The target is an HxlR family transcriptional regulator from Sphingobacterium sp. Ag1.

Target sequence: MVSDFLFVLNGKWKLPILISLRFENKRFSEISKSIPGITERMLSKELRFLELNNLIKRTIYGNYPVRIEYEITEHGKTLDLVLLELKKWAQKHGEILFDSDC

Starting nanobody, numbered sequentially along the chain: QVKLQESGGGLVQPGESLTLSCAVSVRSESIRNMGWYRQAPGKQREMVASIDDYGTIKYLDSVKGRFTVSRDNTKNTVKLQMNSLKPEDTAIYYCNALVFLRGENISYWGQGTQVTVSS

The predicted pose of the binder on its target:
């Protein structure tokens, strides 16, 4: 159970991508700009992995305008509270680590 | 410059076949999706068939079983084999390519080729 979660969501990029899609962005270039340090190759690979795990979907809209959008699936949305709490925890963790230095 | 060039349209009788071809002037690894669209007089342009970079193929319901889309990555060509043509298939057929350039997915269109199925 926990190891299945870690397999799907481990690494530097998967959680930031899910947060970007959940709260802000739907196009490749938008997601790329929202995540410092990610390359186009890395983002392409991670988006495909998340898609294969049914956490996101890539939709090609064939009717005006023709475009690609990414969005979190209904299954991926079951992580909403987890993603929100991770974001809160990470922000607080960063504050604790850096507040005492000054 | 990205260029798309359609060919293969024409006038045919019901039940006959045509093959449409479209050549695209970019590297195949940049192409995210290629497809065929059609527009009949007085109607909106509709997707007929597409094939993406994963190999996923989609068809308009009314052409399933009659039309076959294929892609040749070595020639950057998409083809539409149209069998058992009907008068309602009469339209201008457009090639579309969704191309990844400089971090963007950008849509490009050909000029169109007329397909007419006599009634």
């Amino acid at each position: 159970m926990v190891s299945d979660f870690l397999f799907v969501l481990n690494g530097k990029w998967k959680l930031p991508i899910l947060i970007s899609l959940r709260f802000e962005n739907k196009r490749f270039s938008e997601i790329s700009k929202s995540i410092p340090g990610i390359t186009e190759r890395m983002l392409s690979k991670e988006l495909r992995f998340l898609e294969l795990n049914n956490l996101i979907k890539r939709t090609i809209y064939g009717n005006y305008p023709v475009r690609i959008e990414y969005e979190i699936t209904e299954h991926g949305k079951t992580l909403d509270l987890v993603l929100l709490e991770l974001k809160k925890w990470a922000q607080k963790h960063g504050e604790i680590l850096f507040d005492s230095d000054c | 410059q990205v260029k798309l060039q359609e060919s293969g349209g024409g006038l045919v009788q019901p039940g006959e076949s045509l093959t449409l071809s479209c050549a695209v002037s970019v590297r195949s690894e940049s192409i995210r999706n290629m497809g065929w669209y059609r527009q009949a007089p007085g109607k909106q342009r509709e997707m007929v068939a597409s094939i993406d970079d994963y190999g996923t193929i989609k068809y308009l319901d009314s052409v399933k079983g009659r039309f076959t889309v294929s892609r040749d990555n070595t020639k950057n060509t998409v083809k539409l084999q149209m069998n058992s043509l009907k008068p309602e298939d009469t339209a201008i057929y457009y090639c579309n390519a969704l191309v990844f350039l400089r971090g963007e997915n950008i849509s490009y269109w050909g000029q169109g080729t007329q397909v007419t199925v006599s009634s």

All structures and binding effects here are computed predictions, not measurements.

## R32→M

Is the R32→M variant, altered in the binder's CDR1, predicted to bind the target more strongly?

Prediction: No, it appears comparable. Arginine and methionine both rest against target I68, which suggests that this contact depends on the side chain's nonpolar length more than on its charge. The starting design remains the incumbent, the best design so far.

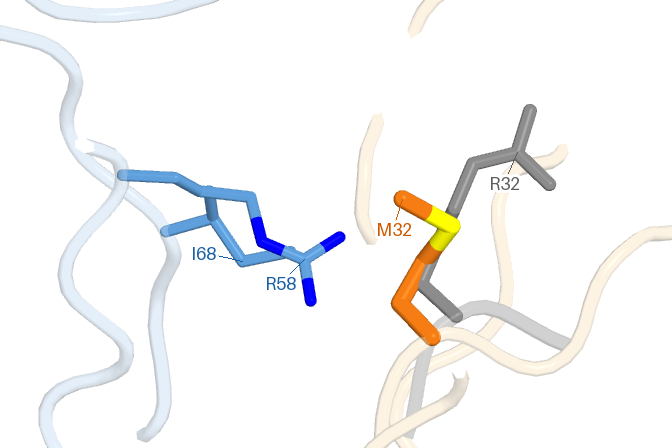
R32→M beside target R58 and I68, with the old side chain in gray, the new one in orange and target residues in blue. Dashes in these pictures mark polar contacts in a single prediction; some don't hold up in repeat predictions, and the text doesn't count them.

## L98→P

True or false: L98→P in CDR3 would boost the binder's affinity.

Prediction: False; computed affinity drops sharply. The leucine lies across target V66, R67 and I68, whereas the proline variant cannot be placed reliably on the target. Proline probably gives up that coverage and may also distort the backbone.

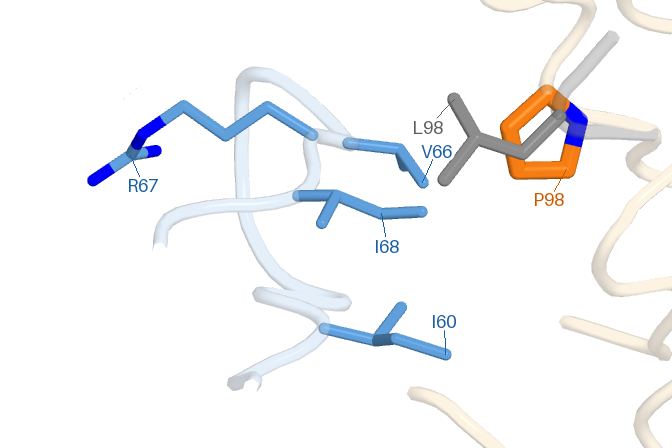
L98→P laid onto the incumbent's pose, with target I60, V66, R67 and I68.

## F100→Y

May I ask whether F100→Y in CDR3 is bad news for binding?

Prediction: Yes, it is expected to be bad news. The phenylalanine sits against target F28 and E40, and with tyrosine the binding arrangement becomes uncertain. The added hydroxyl may lack room or a suitable hydrogen-bond partner.

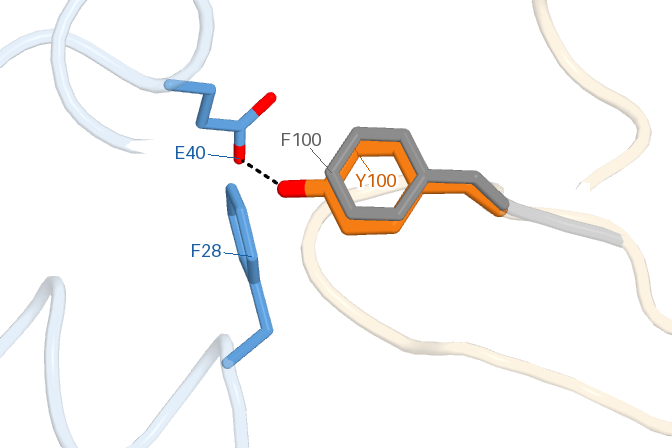
F100→Y with target F28 and E40.

## F100→W

Is the F100→W variant a poorer binder than the incumbent?

Prediction: Yes, it is modelled as a far poorer one. No dependable complex emerges to show how tryptophan would meet target F28 and E40. Taken with the tyrosine result, this suggests little room for anything larger than phenylalanine.

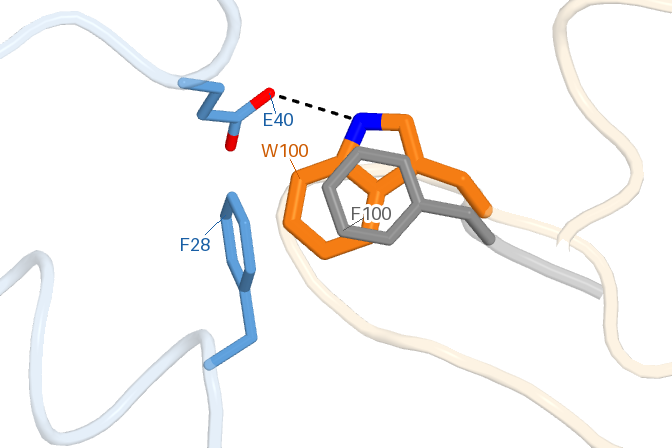
F100→W beside target F28 and E40.

## D52→Q

True or false: the D52→Q variant, altered in CDR2, would outperform the incumbent.

Prediction: False, it is expected to underperform badly. The aspartate forms a salt bridge with target R58 and touches target I60. Neutral glutamine cannot supply that charge pairing, a likely reason why the variant has no well-defined placement.

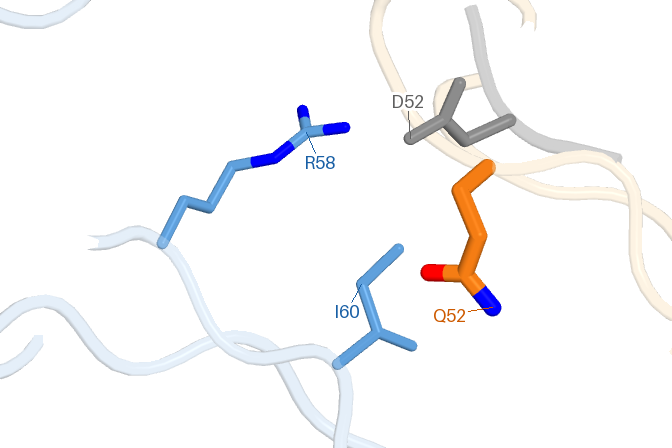
D52→Q superimposed on the incumbent's pose, with target R58 and I60.

## L98→H

If L98→H were made in CDR3, would binding suffer?

Prediction: Yes, modelled binding would suffer greatly. Leucine offers a flexible, nonpolar surface to target V66, R67 and I68. A flat, polar histidine ring probably suits this largely hydrophobic patch poorly, though the variant's structure is too uncertain to show how.

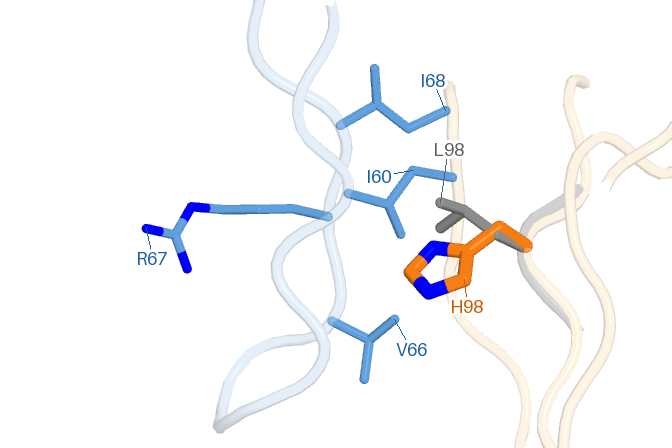
L98→H laid onto the incumbent's pose, near target I60, V66, R67 and I68.

## N33→Y

Is the N33→Y variant, altered in CDR1, predicted to bind more strongly?

Prediction: Yes, it appears to bind more strongly. Asparagine touches only target I60, while tyrosine reaches both I60 and V66. The ring plausibly buries more of this hydrophobic surface, enough to outweigh a lost contact between binder F100 and target E40. N33→Y is carried forward in the new incumbent.

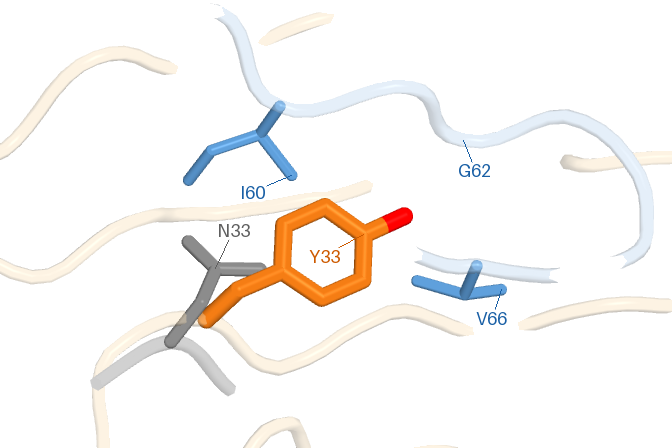
N33→Y with target I60, G62 and V66.

## D52→L

True or false: D52→L in CDR2 would raise the binder's affinity.

Prediction: False; predicted affinity falls steeply. Leucine might seem a good neighbour for target I60, but it cannot replace the salt bridge to target R58, and no trustworthy bound structure results. As with glutamine, the missing negative charge is the likely problem.

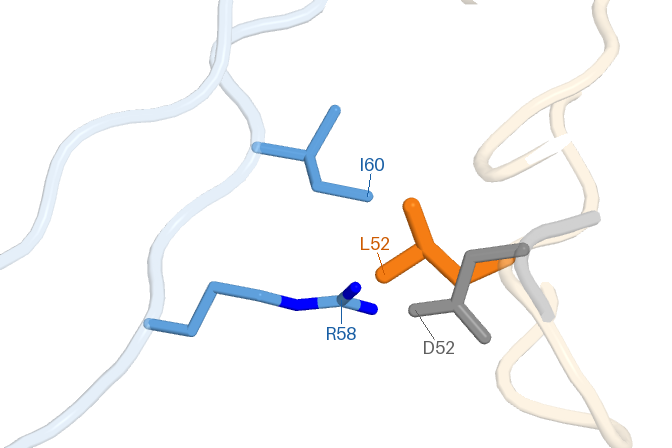
D52→L superimposed on the incumbent's pose, beside target R58 and I60.

## E104→D

If you don't mind my asking, is E104→D in CDR3 bad news for binding?

Prediction: No, it is expected to be good news. In the incumbent, the glutamate simply leans on target S29. Aspartate keeps that contact and adds hydrogen bonds to S29 and to the backbone of target F28. The charge is unchanged, so the gain seems to come from a shorter side chain placing its carboxylate better. E104→D joins N33→Y in the incumbent.

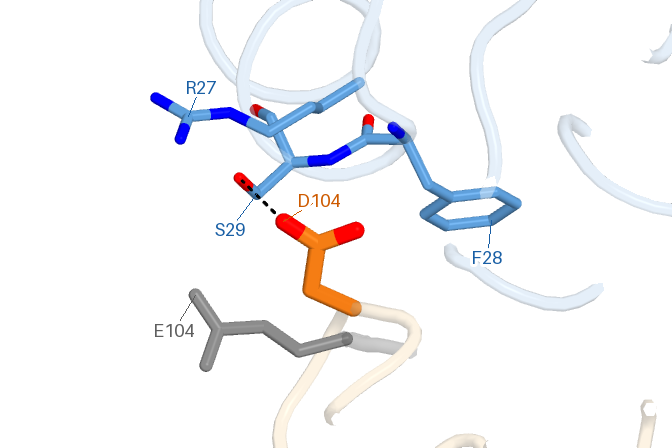
E104→D with target R27, F28 and S29.

## Y54→W

Is the Y54→W variant, altered in CDR2, a poorer binder than the incumbent?

Prediction: Yes, it is computed to be much poorer. The tyrosine nestles against target R48, E51 and R58 and hydrogen-bonds to R48 and E51. Tryptophan touches the same residues but makes neither bond. Its larger ring apparently cannot stand in for a well-placed hydroxyl among these charged side chains.

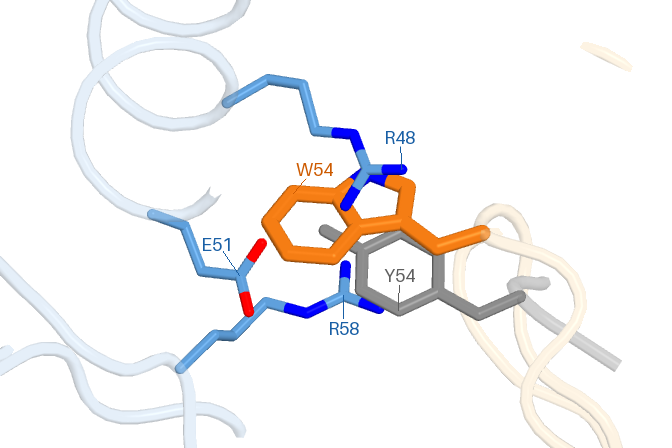
Y54→W among target R48, E51 and R58.

## Y54→F

True or false: the Y54→F variant would outperform the incumbent in binding.

Prediction: False, it is expected to underperform. Phenylalanine preserves the ring's contacts with target R48, E51 and R58 but loses the hydrogen bonds. Because only the hydroxyl is removed, this points more directly to that group's value. Tryptophan's heavier loss may reflect an added cost of bulk.

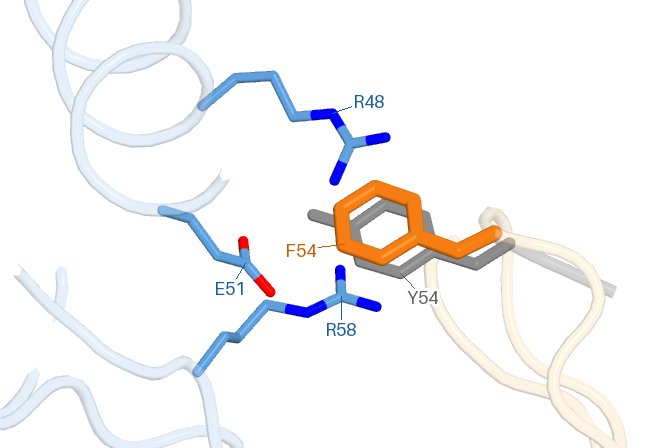
Y54→F with target R48, E51 and R58.

## F100→I

If F100→I were made in CDR3, would binding suffer?

Prediction: Yes, computed binding would suffer. In the current incumbent, the phenylalanine touches both target F28 and E40, and isoleucine does too. Elsewhere, binder Y54 loses its hydrogen bond to target R48 and binder N105 loses contact with target I68, while binder R32 gains a hydrogen bond to target S44. Isoleucine branches close to the backbone and may shift how the binder sits.

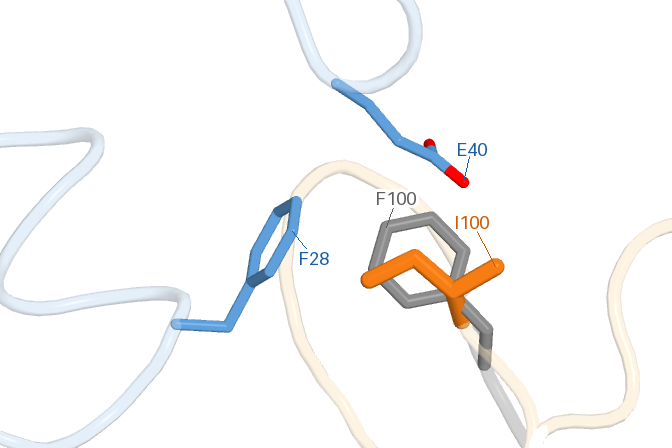
F100→I beside target F28 and E40.

## G103→I

Is the G103→I variant, altered in CDR3, predicted to bind more strongly?

Prediction: No, it appears to bind far more weakly. The glycine backbone hydrogen-bonds to target E40. Isoleucine loses that bond and rests against target S29 instead. The loop may need glycine's small size or flexibility to bring its backbone close to E40.

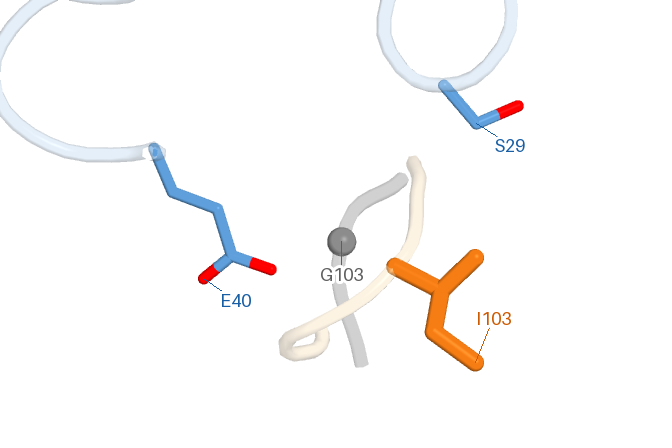
G103→I with target S29 and E40.

## G103→E

True or false: G103→E would boost the binder's affinity for the target.

Prediction: False; modelled affinity goes down. The backbone hydrogen bond is again lost, and although the new glutamate touches target E40, it brings two negative charges together. Repulsion probably contributes, but neutral isoleucine fares worse still, so giving up glycine seems to be the shared problem.

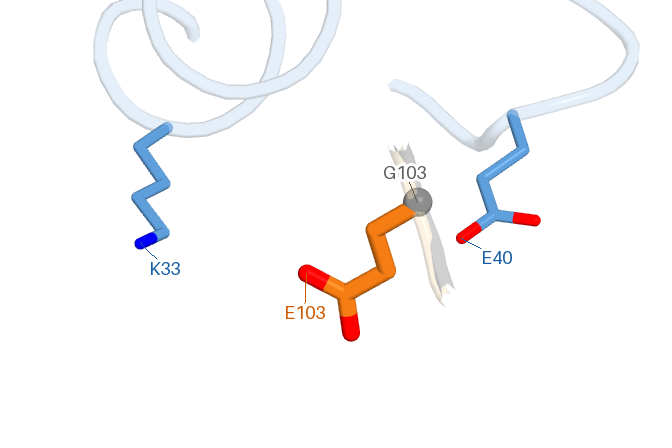
G103→E near target K33 and E40.

## F100→L

Might I ask whether F100→L in CDR3 is bad news for binding?

Prediction: No, it is expected to be neither good nor bad. Leucine stays against target F28 but no longer reaches target E40, and binder Y54 loses its hydrogen bond to target R48. Those losses seem tolerable, so the missing R48 bond alone is unlikely to explain the isoleucine result. Leucine's shape may simply mimic phenylalanine better. The incumbent keeps F100.

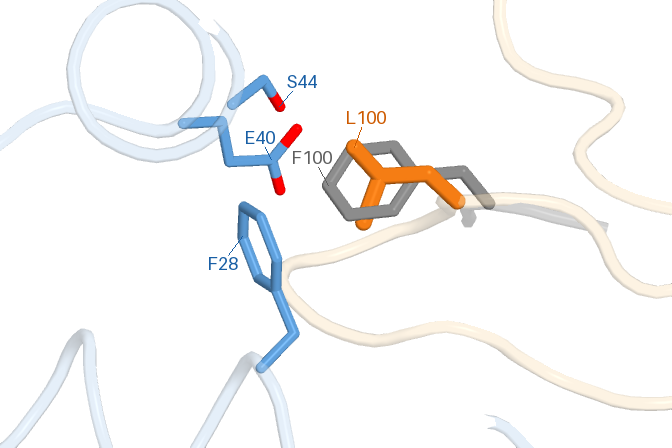
F100→L with target F28, E40 and S44.

## L98→T

Is the L98→T variant, altered in CDR3, a poorer binder than the incumbent?

Prediction: Yes, it is modelled as a far poorer binder. Where leucine covers target V66, R67 and I68, threonine only grazes V66 and I68, and binder N96 also loses contact with target V66. Threonine is probably too short and polar to fill this space.

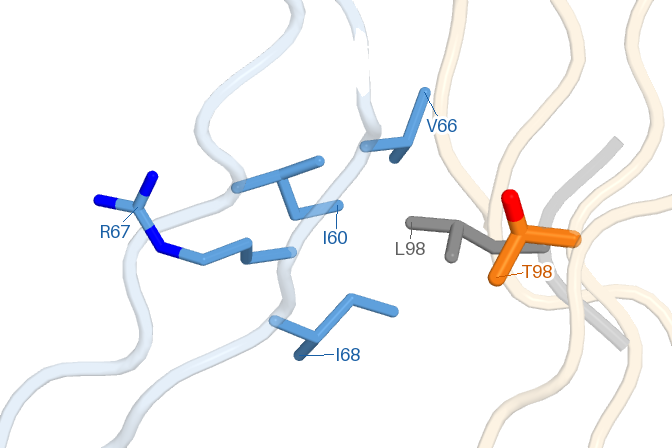
L98→T beside target I60, V66, R67 and I68.

## N105→T

True or false: the N105→T variant, altered in CDR3, would outperform the incumbent.

Prediction: False, it is expected to underperform by a wide margin. Asparagine and threonine both lie against target I68, so the contacts do not explain the loss. An effect on the loop's shape is one possibility.

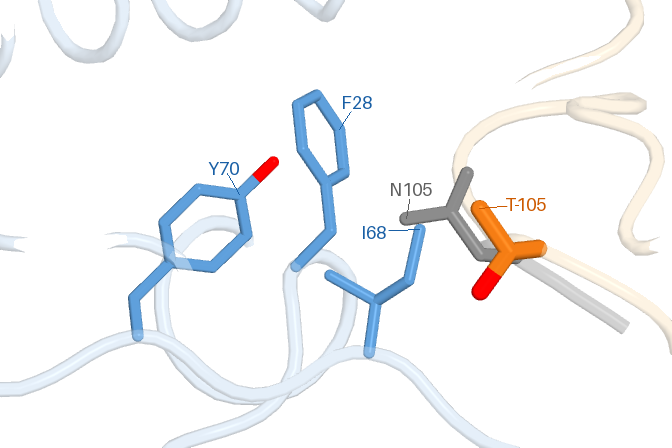
N105→T with target F28, I68 and Y70.

## D52→Q in a new background

If D52→Q were made in the incumbent carrying N33→Y/E104→D, would binding suffer?

Prediction: Yes, predicted binding would suffer. Glutamine keeps the contact with target I60 but loses the salt bridge to target R58. Nearby, binder Y54 loses its hydrogen bonds to target R48 and E51, along with its packing against E51. The aspartate may therefore help hold this part of CDR2 in position.

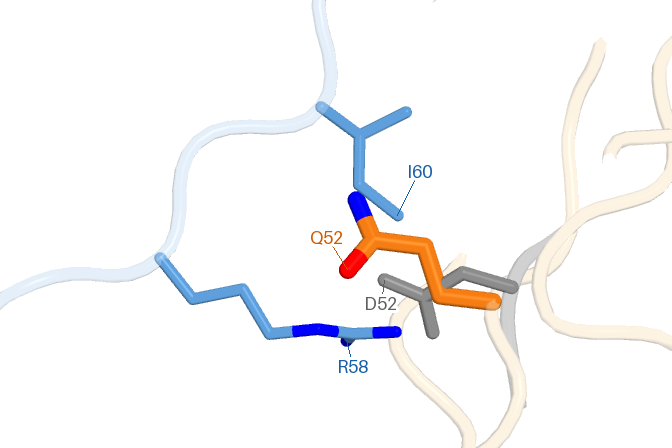
D52→Q with target R58 and I60.

## The overall result

Which design comes out best?

The N33→Y/E104→D variant is predicted to bind far better than the starting nanobody, with moderate confidence in its modelled interface. Each substitution improves predicted binding at the step where it is added.

Final sequence: QVKLQESGGGLVQPGESLTLSCAVSVRSESIRYMGWYRQAPGKQREMVASIDDYGTIKYLDSVKGRFTVSRDNTKNTVKLQMNSLKPEDTAIYYCNALVFLRGDNISYWGQGTQVTVSS

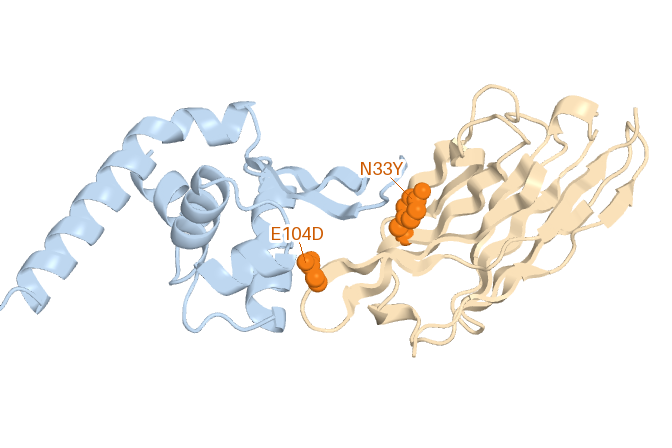
The whole final complex, with the target in pale blue, the binder in pale orange and the N33→Y/E104→D side chains as orange spheres.

## What does this target want from a binder?

The predictions favor hydrophobic coverage of target I60, V66 and I68. Tyrosine at binder position 33 spans I60 and V66, while leucine at 98 covers V66 through I68 and is strongly preferred to proline, histidine or threonine. Binder Y37, N96, S107 and W109 also touch target V66, though their importance is untested. Beside target I68, binder position 32 accepts arginine or methionine, whereas 105 favors asparagine over threonine for reasons that remain unclear.

At the charged patch of target R48, E51 and R58, they favor matching polar groups in CDR2: aspartate at 52 for the salt bridge to R58, alongside the untested D53, and tyrosine at 54 for its hydrogen bonds.

Around target F28, S29 and E40, they favor a close-fitting CDR3, with phenylalanine or leucine at 100, glycine at 103 and the short carboxylate of aspartate at 104.

The predictions argue against neutralizing binder position 52, removing the hydroxyl at 54, shortening or adding polarity to 98, putting a larger ring or isoleucine at 100, and giving 103 a bulky or acidic side chain.